# Side-chain requirements of a minibinder against an Acinetobacter KTSC domain

A phenylalanine on one of the target's helices is the most distinctive residue of this binding site, with side chains from two binder helices gathered around it. The target is a KTSC domain-containing protein from Acinetobacter, possibly a single domain of it, and the binder is a 94-residue minibinder. Every complex described here is a computed model, and every binding outcome is a prediction drawn from such models rather than a measurement.

Target sequence: MGTPLAVKTWKYSASSRYLKIFYTNGTGDLFHPVPEFIYNNMMRCNDKMAFVHKYLEYDLHFTRVSIQ

Starting binder sequence: SPRMERLIELLKKLLALLEDDIDNGTDNSDKIYEVLSQMAEVDKSSTVKEIVDYVRKTIALVREGKLPVERALIQYDFVANFLRWYIKKLEASN

This is the structural model for those sequences.
């Protein structure tokens, strides 16, 4: 019955290396500093939510900050 | 160009070392550092700099005991995926 969490939209700034991910439940995450080549990988990935789970959530190169 | 051909060669070396670690559980970190240094010398683009910094940091985290090897191999796999695409892109334009 619950709606699966999914990526609704995202915003990336190459100058700041800030990657904002906005989920379907109205929450989001800010990851930084995300290298542009990793953002390039994300753009080429069909399943954005799987990308976030596998790669961004546990990558110690990045700081993760919850956003509302 | 000879500089582009040199970069492509180094990217392929890096890819092979990462794949060896992923597939066989080897530790090629010293060889990887050497290839990264050569890449940084031949190419000053932000793309190369970011790859070099990212992989160096991954190796450092493993050596400091902050990142388990199996997690580091996930990071290597993402770099390898980018390298396969990027090498093809450079070869198409060379």
């Amino acid at each position: 019955m619950g709606t699966p969490l999914a990526v609704k939209t995202w915003k990336y700034s190459a100058s700041s290396r800030y990657l904002k991910i906005f989920y379907t439940n109205g929450t989001g995450d800010l990851f930084h500093p995300v290298p542009e080549f990793i953002y390039n990988n994300m753009m080429r990935c069909n399943d954005k939510m799987a990308f976030v789970h596998k790669y961004l959530e546990y990558d110690l190169h990045f700081t993760r900050v919850s956003i509302q | 160009s000879p500089r582009m051909e040199r970069l492509i060669e180094l990217l392929k070396k890096l890819l092979a070392l990462l794949e060896d670690d992923i597939d066989n559980g080897t530790d090629n970190s010293d060889k990887i550092y050497e290839v990264l240094s050569q890449m940084a010398e031949v190419d000053k683009s932000s793309t190369v700099k970011e790859i070099v910094d990212y992989v160096r940091k991954t190796i450092a985290l493993v050596r400091e005991g902050k990142l388990p090897v199996e997690r580091a191999l996930i990071q290597y796999d993402f770099v390898a995926n980018f390298l396969r695409w990027y090498i093809k892109k450079l070869e198409a334009s060379n």

At the outset, Glu50, Ile51 and Tyr54 on binder helix 3 join Val79 and Phe82 on helix 4 around target Phe37. Each round edits the parent sequence, meaning the best binder so far.

## Round 1. p.Ile74Val

The helix 4 edit p.Ile74Val leaves predicted binding about the same. Isoleucine only grazes target Lys54 and Tyr55, while valine rests against Tyr55, suggesting that either branched side chain fits. The parent sequence keeps Ile74.

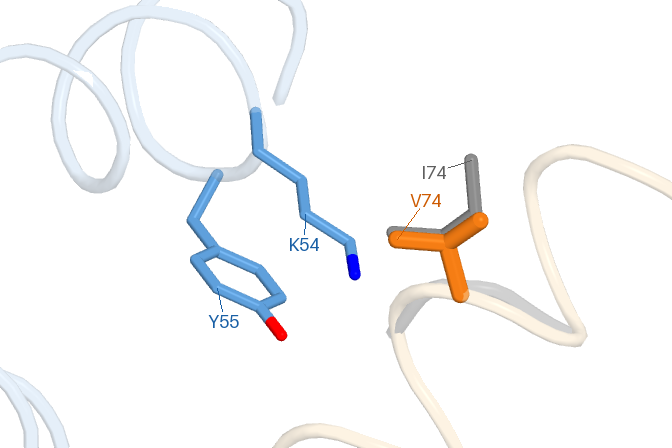
Binder p.Ile74Val, with the old side chain in gray, the new in orange, and target Lys54 and Tyr55 in blue. Here and below, any dashes link polar atoms that lie close in one sampled model; only those that persist from model to model count as bonds in the text.

## Round 2. p.Lys57Arg

The calculation is essentially indifferent to p.Lys57Arg on helix 3. Both long, positively charged side chains lie against target His61 and appear interchangeable there. The binder retains Lys57.

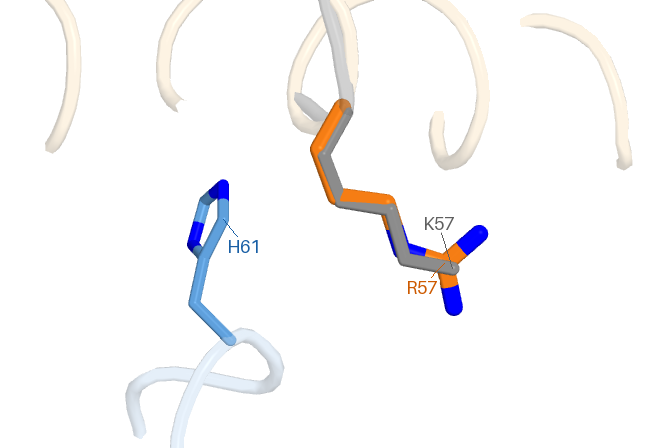
Binder p.Lys57Arg beside target His61.

## Round 3. p.Tyr54Glu and p.Gln75Ile

Together, p.Tyr54Glu and p.Gln75Ile are strongly disfavored. Binder Tyr54 ordinarily contacts target Phe37 and Ile38, hydrogen-bonds to Asp59 and makes a backbone hydrogen bond with His61, while binder Gln75 only brushes Asp59. The variant cannot be placed reliably and is dropped. Glutamate may be repelled by target Asp59, although the edits are not separated.

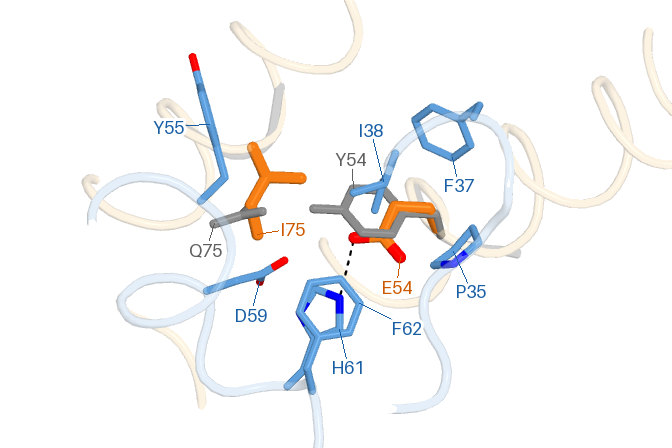
Binder p.Tyr54Glu and p.Gln75Ile near target Phe37, Ile38, Asp59 and His61.

## Round 4. p.Leu61Met and p.Trp85Tyr

With p.Leu61Met and p.Trp85Tyr, predicted binding is stronger. On helix 3, leucine scarcely reaches target Leu60, whereas the longer, flexible methionine meets both Leu60 and His61. On helix 4, tyrosine preserves tryptophan's contacts with target Asn40 and Arg44. The added packing may help, but neither edit can be credited alone. Both enter the parent sequence.

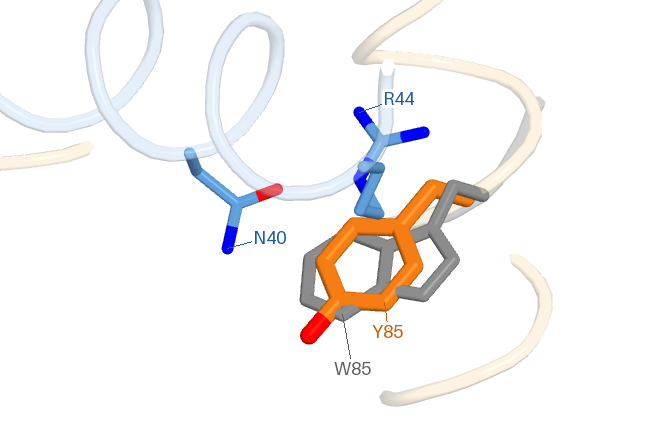
Binder p.Trp85Tyr beside target Asn40 and Arg44.

## Round 5. p.Ile51Arg, p.Phe78Val and p.Tyr85Asp

Combining p.Ile51Arg, p.Phe78Val and p.Tyr85Asp makes predicted binding much weaker. In the parent sequence, Ile51 touches target Phe37, Phe78 covers target Ile38, Asn41, Phe51 and Tyr55, and Tyr85 meets target Asn40 and Arg44. No dependable arrangement emerges for the variant, perhaps because two packing residues become charged. The edits are discarded.

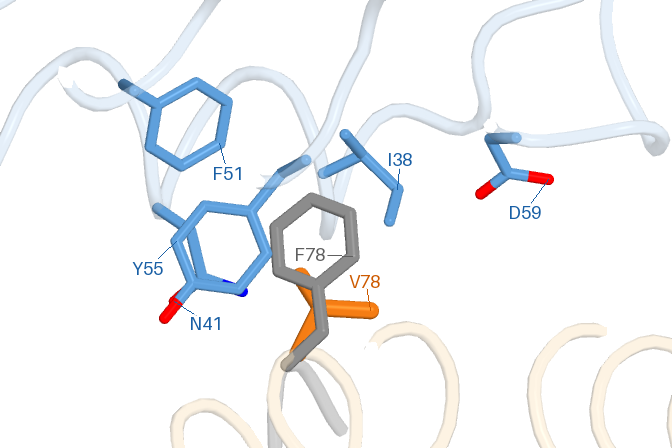
Binder p.Phe78Val among target Ile38, Asn41, Phe51 and Tyr55.

## Round 6. p.Lys57Tyr, p.Gln75His and p.Val79Ile

The set p.Lys57Tyr, p.Gln75His and p.Val79Ile is heavily disfavored and is not kept. Tyrosine still meets target His61, isoleucine still meets Phe37, and histidine lies closer to Asp59 and His61 than glutamine does. Elsewhere, binder Met61 loses target His61 and binder Tyr85 loses target Asn40. Bulkier residues may shift the fit, but the contacts do not fully explain so large a penalty.

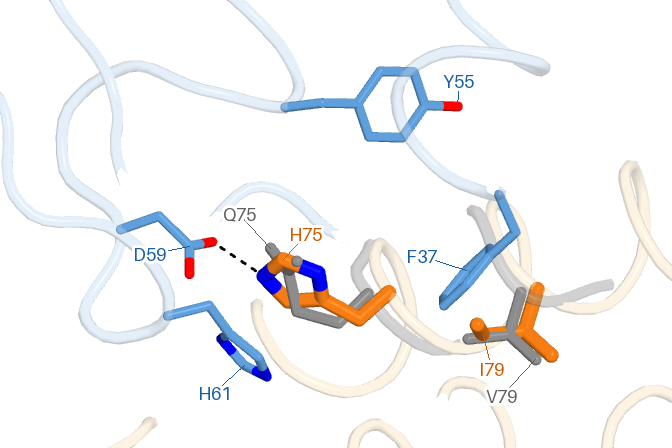
Binder p.Gln75His and p.Val79Ile near target Phe37, Asp59 and His61.

## Round 7. p.Tyr54Leu

On its own, p.Tyr54Leu gives far weaker predicted binding. Tyrosine spans target Phe37, Ile38, Asp59 and His61, whereas the leucine variant has no trustworthy placement. Leucine is shorter and cannot hydrogen-bond to Asp59 through its side chain, so hydrophobicity alone seems insufficient. Binder Tyr54 stays.

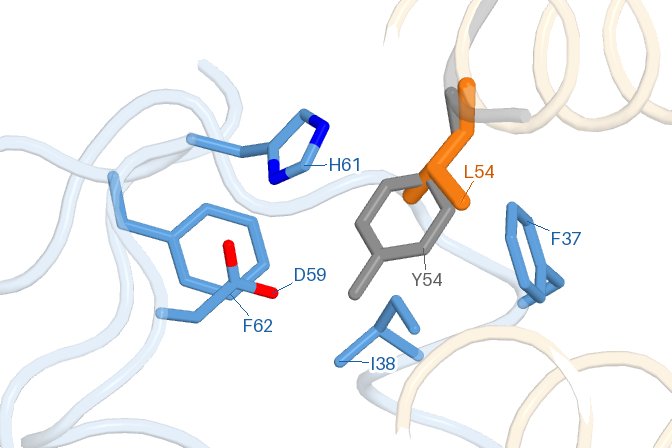
Binder p.Tyr54Leu among target Phe37, Ile38, Asp59 and His61.

## Round 8. p.Glu50Gly, p.Ile51Leu and p.Thr58Ser

The helix 3 edits p.Glu50Gly, p.Ile51Leu and p.Thr58Ser are disfavored by the calculation. Leucine keeps the contact with target Phe37, and serine the hydrogen bond to His61. Glycine, however, gives up glutamate's salt bridge with target Arg17 and its hydrogen bond to the Glu36 backbone. Binder Ser46 gains a bond to Glu36, but binder Ile74 loses target Tyr55, and Phe78 its backbone bond with target Asn41. These losses plausibly outweigh the gain, and the parent sequence stands.

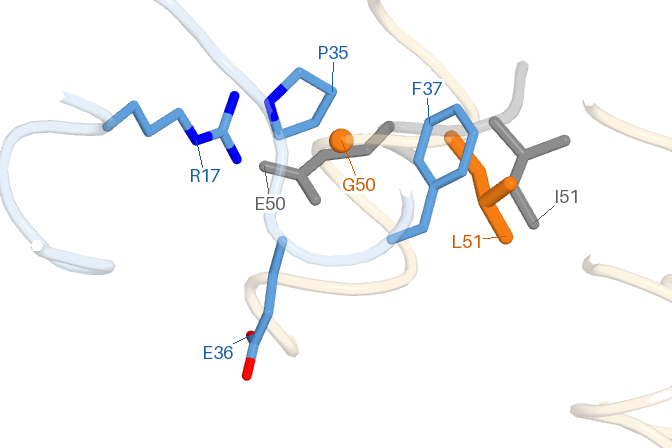
Binder p.Glu50Gly and p.Ile51Leu near target Arg17, Pro35, Glu36 and Phe37.

## Round 9. p.Tyr54Leu, p.Lys57Asp and p.Met61Arg

Applying p.Tyr54Leu, p.Lys57Asp and p.Met61Arg sharply weakens predicted binding. All three original residues touch target His61, and their replacement leaves the binder's position uncertain. The leucine edit has this effect alone in round 7, so little can be inferred about the other two. None is retained.

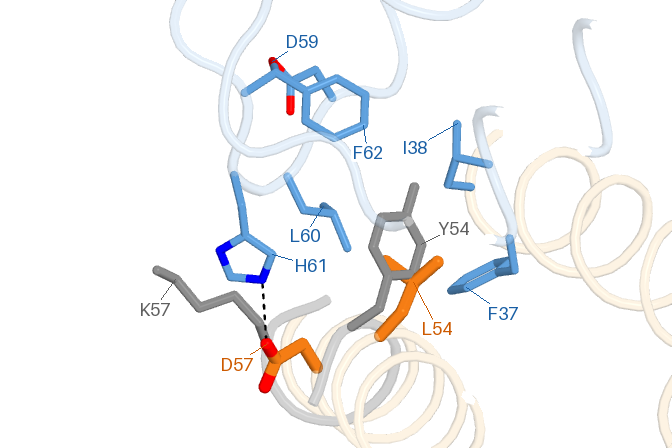
Binder p.Tyr54Leu and p.Lys57Asp near target Phe37, Asp59, Leu60 and His61.

## Round 10. p.Met61Gln and p.Asp77Arg

The pair p.Met61Gln and p.Asp77Arg is disfavored and set aside. Glutamine holds target Leu60 but loses His61. On helix 4, Asp77 forms a salt bridge with target Lys54 and a hydrogen bond to Tyr55, while arginine finds no lasting partner. Reversing the charge beside a lysine probably hurts, and the reduced packing may contribute.

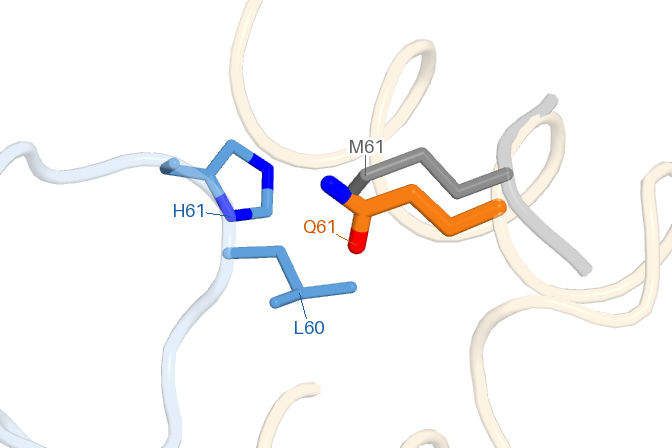
Binder p.Met61Gln beside target Leu60 and His61.

## Round 11. p.Ile51Arg and p.Tyr54Ala

After p.Ile51Arg and p.Tyr54Ala, predicted binding is much weaker. Both original residues lean on target Phe37, and the variant yields no reliable complex. Alanine removes the ring and hydroxyl, while arginine brings charge to a nonpolar contact, so either could be responsible. The parent sequence is unchanged.

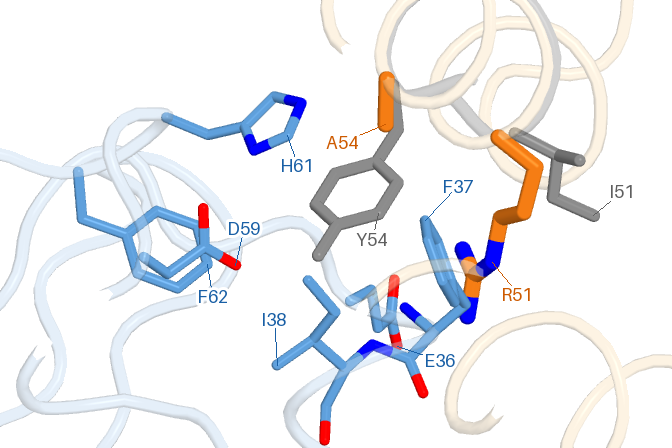
Binder p.Tyr54Ala and p.Ile51Arg, laid onto the earlier design's pose, near target Phe37, Asp59 and His61.

## Round 12. p.Phe82His

The helix 4 edit p.Phe82His weakens predicted binding. Phenylalanine touches target Phe37 and Asn40, but histidine reaches only Phe37. Binder Val79 and Tyr85 also lose target Phe37 and Asn40, respectively, and binder Phe78 loses its backbone bond with Asn41. The larger, less polar ring appears to seat this helix better, and it remains.

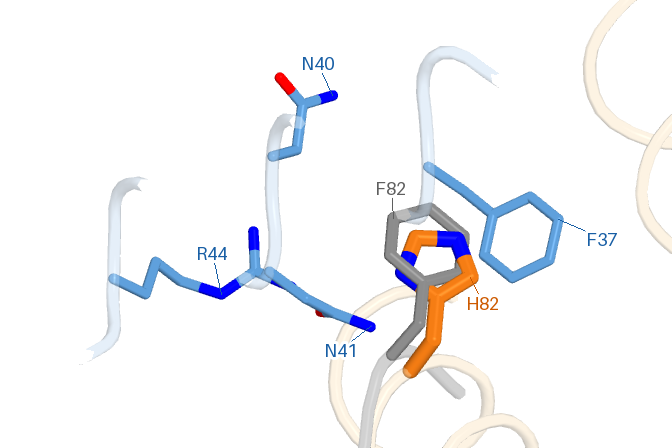
Binder p.Phe82His near target Phe37, Asn40, Asn41 and Arg44.

## Round 13. p.Asn81Met

The edit p.Asn81Met, also on helix 4, is favored by the calculation. Asparagine's hydrogen bond to target Arg44 gives way to methionine packing against Asn41 and Tyr55. Covering this surface seems worth more than the polar bond, even though binder Tyr85 loses target Asn40. Met81 joins the parent sequence.

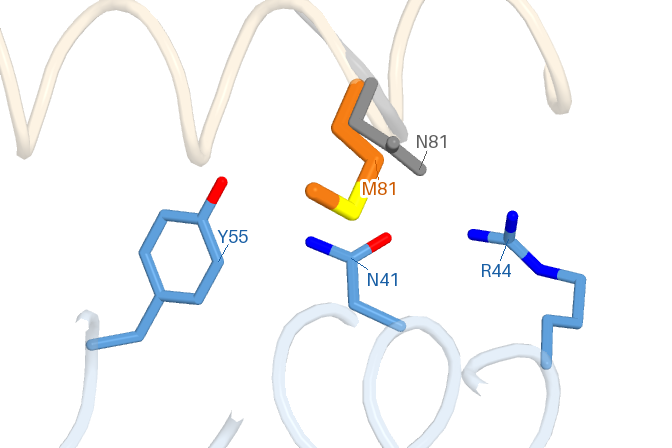
Binder p.Asn81Met near target Asn41, Arg44 and Tyr55.

## Round 14. p.Met61Gly, p.Gln75Met and p.Met81Asn

Taken together, p.Met61Gly, p.Gln75Met and p.Met81Asn are strongly disfavored. Glycine abandons target Leu60 and His61, and the restored asparagine only skims Asn41 and Arg44. Binder Met75 adds target His61 to the existing Asp59 contact, but binder Arg71 loses its bond to the target Tyr58 backbone. Reduced packing at two positions is a likely cause, and no edit is kept.

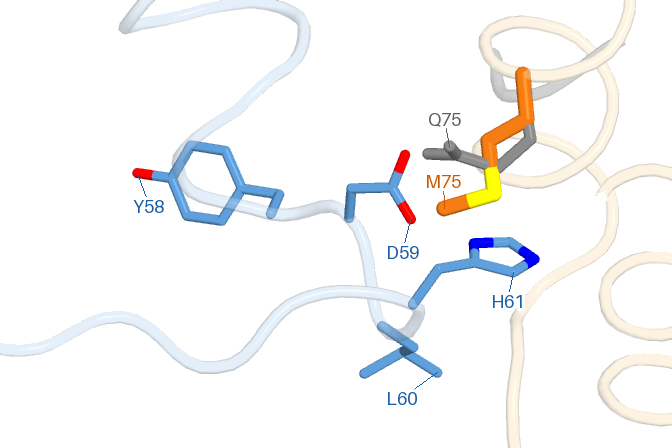
Binder p.Gln75Met beside target Tyr58, Asp59, Leu60 and His61.

## Round 15. p.Arg71Trp

With p.Arg71Trp on helix 4, computed binding is weaker. Arginine lies along target Tyr58 and hydrogen-bonds to its backbone, whereas tryptophan hardly reaches it. Binder Gln75 also loses target Asp59. A flexible hydrogen-bond donor seems to suit this loop better than a rigid ring, and Arg71 stays.

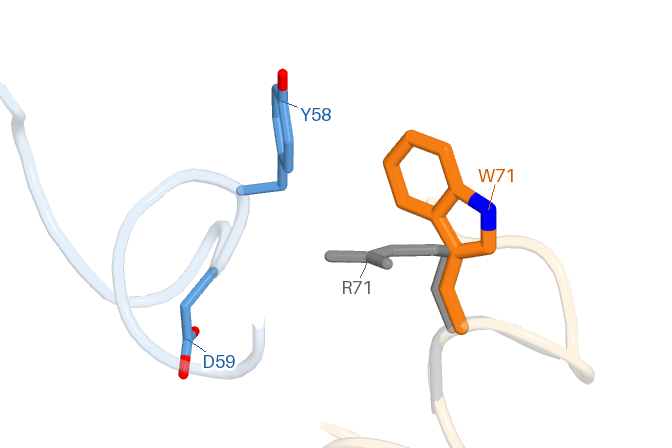
Binder p.Arg71Trp beside target Tyr58 and Asp59.

## Round 16. p.Gln75Asn

The helix 4 edit p.Gln75Asn strengthens predicted binding and is carried forward. Shortening the amide side chain moves its contact from target Asp59 to His61. Binder Phe78 now reaches target Leu56, and binder Phe82 gains a backbone hydrogen bond with Asn41, suggesting that the helix settles more closely.

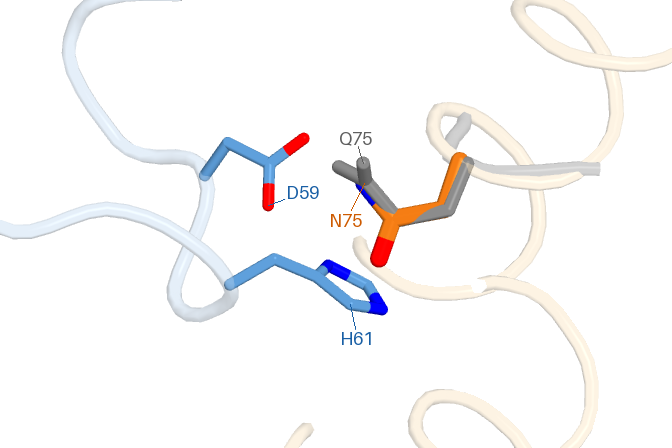
Binder p.Gln75Asn beside target Asp59 and His61.

## Round 17. p.Ser45Thr, p.Pro68Lys and p.Phe78Ser

The combination of p.Ser45Thr, p.Pro68Lys and p.Phe78Ser is strongly favored, and all three are adopted. Binder loop positions 45 and 68 have no persistent target contact before or after. Ser78 keeps the backbone bond with target Asn41 but sheds phenylalanine's packing against Ile38, Asn41, Phe51, Tyr55 and Leu56. Binder Asp77 gains packing against target Tyr55, while binder Glu50 loses Phe37. These contacts do not explain the improvement, and no single edit can claim it.

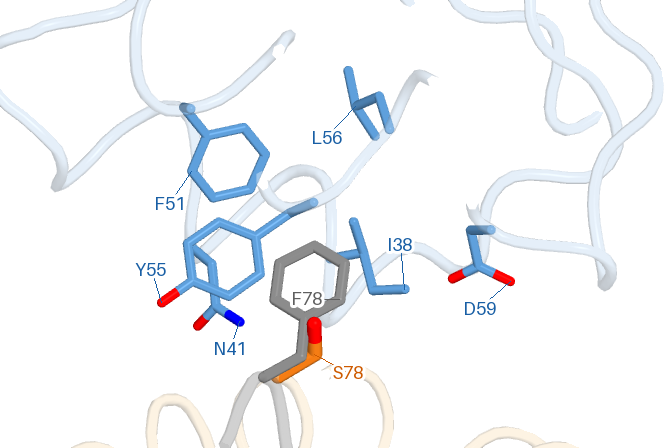
Binder p.Phe78Ser among target Ile38, Asn41, Phe51, Tyr55 and Leu56.

## Round 18. p.Glu50Pro, p.Tyr54Arg and p.Lys66Glu

Introducing p.Glu50Pro, p.Tyr54Arg and p.Lys66Glu gives weaker predicted binding. Proline touches target Phe37 but forfeits the polar links to Arg17 and Glu36. Arginine retains target Phe37 and His61 and forms a salt bridge with Asp59, perhaps partly replacing tyrosine, though it misses Ile38 and Phe62. Binder loop residue 66 only grazes target Leu60 in either form. Binder Ser78 gains target Tyr55, while Met61 and Asn75 lose target His61. The penalty cannot be assigned to one edit, and none is adopted.

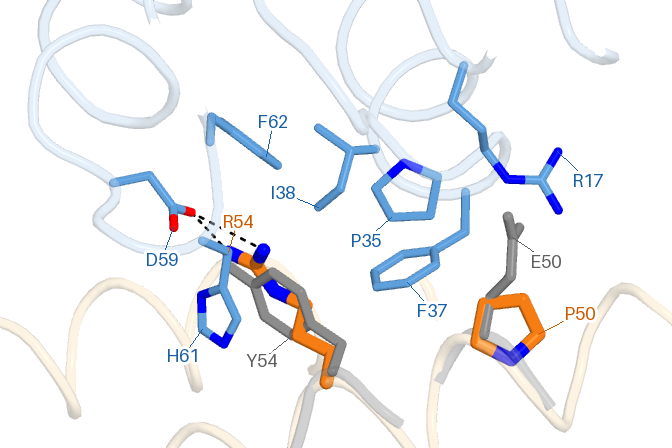
Binder p.Tyr54Arg and p.Glu50Pro near target Arg17, Phe37, Asp59 and His61.

## The resulting design

The best design is that of round 17, with far stronger predicted binding than the start and a confidently modelled interface. It carries p.Ser45Thr, p.Leu61Met, p.Pro68Lys, p.Gln75Asn, p.Phe78Ser, p.Asn81Met and p.Trp85Tyr.

Final binder sequence: SPRMERLIELLKKLLALLEDDIDNGTDNSDKIYEVLSQMAEVDKTSTVKEIVDYVRKTIAMVREGKLKVERALINYDSVAMFLRYYIKKLEASN

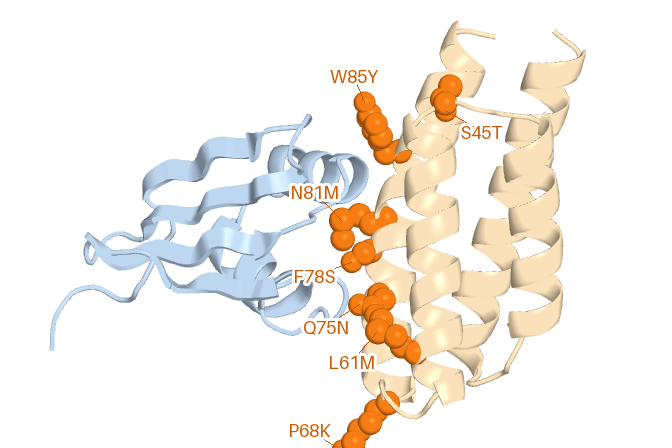
The final complex, with the target in pale blue, the binder in pale orange, and side chains that differ from the start as orange spheres.

## What the target asks of a binder

The predictions favor tyrosine at binder position 54, where it can both pack around target Phe37 and His61 and donate a hydrogen bond to Asp59. Nonpolar binder residues Ile51, Val79 and Phe82 complete the cover of Phe37.

Around this core, the calculation prefers methionine at binder position 81, against target Asn41 and Tyr55, and the short amide of asparagine at 75. Binder Met61 and Tyr85 are favored as a pair. Position 78 needs no aromatic ring, at least alongside Thr45 and Lys68. The favored designs also match binder Glu50 with target Arg17, binder Asp77 with target Lys54, and binder Arg71 with target Tyr58.

The predictions argue most directly against leucine at binder position 54, histidine at 82 and tryptophan at 71. Less certainly, because the evidence comes from combined edits, they discourage charge at 51, removal of the acids at 50 and 77, and residues at 61 that lose touch with target His61.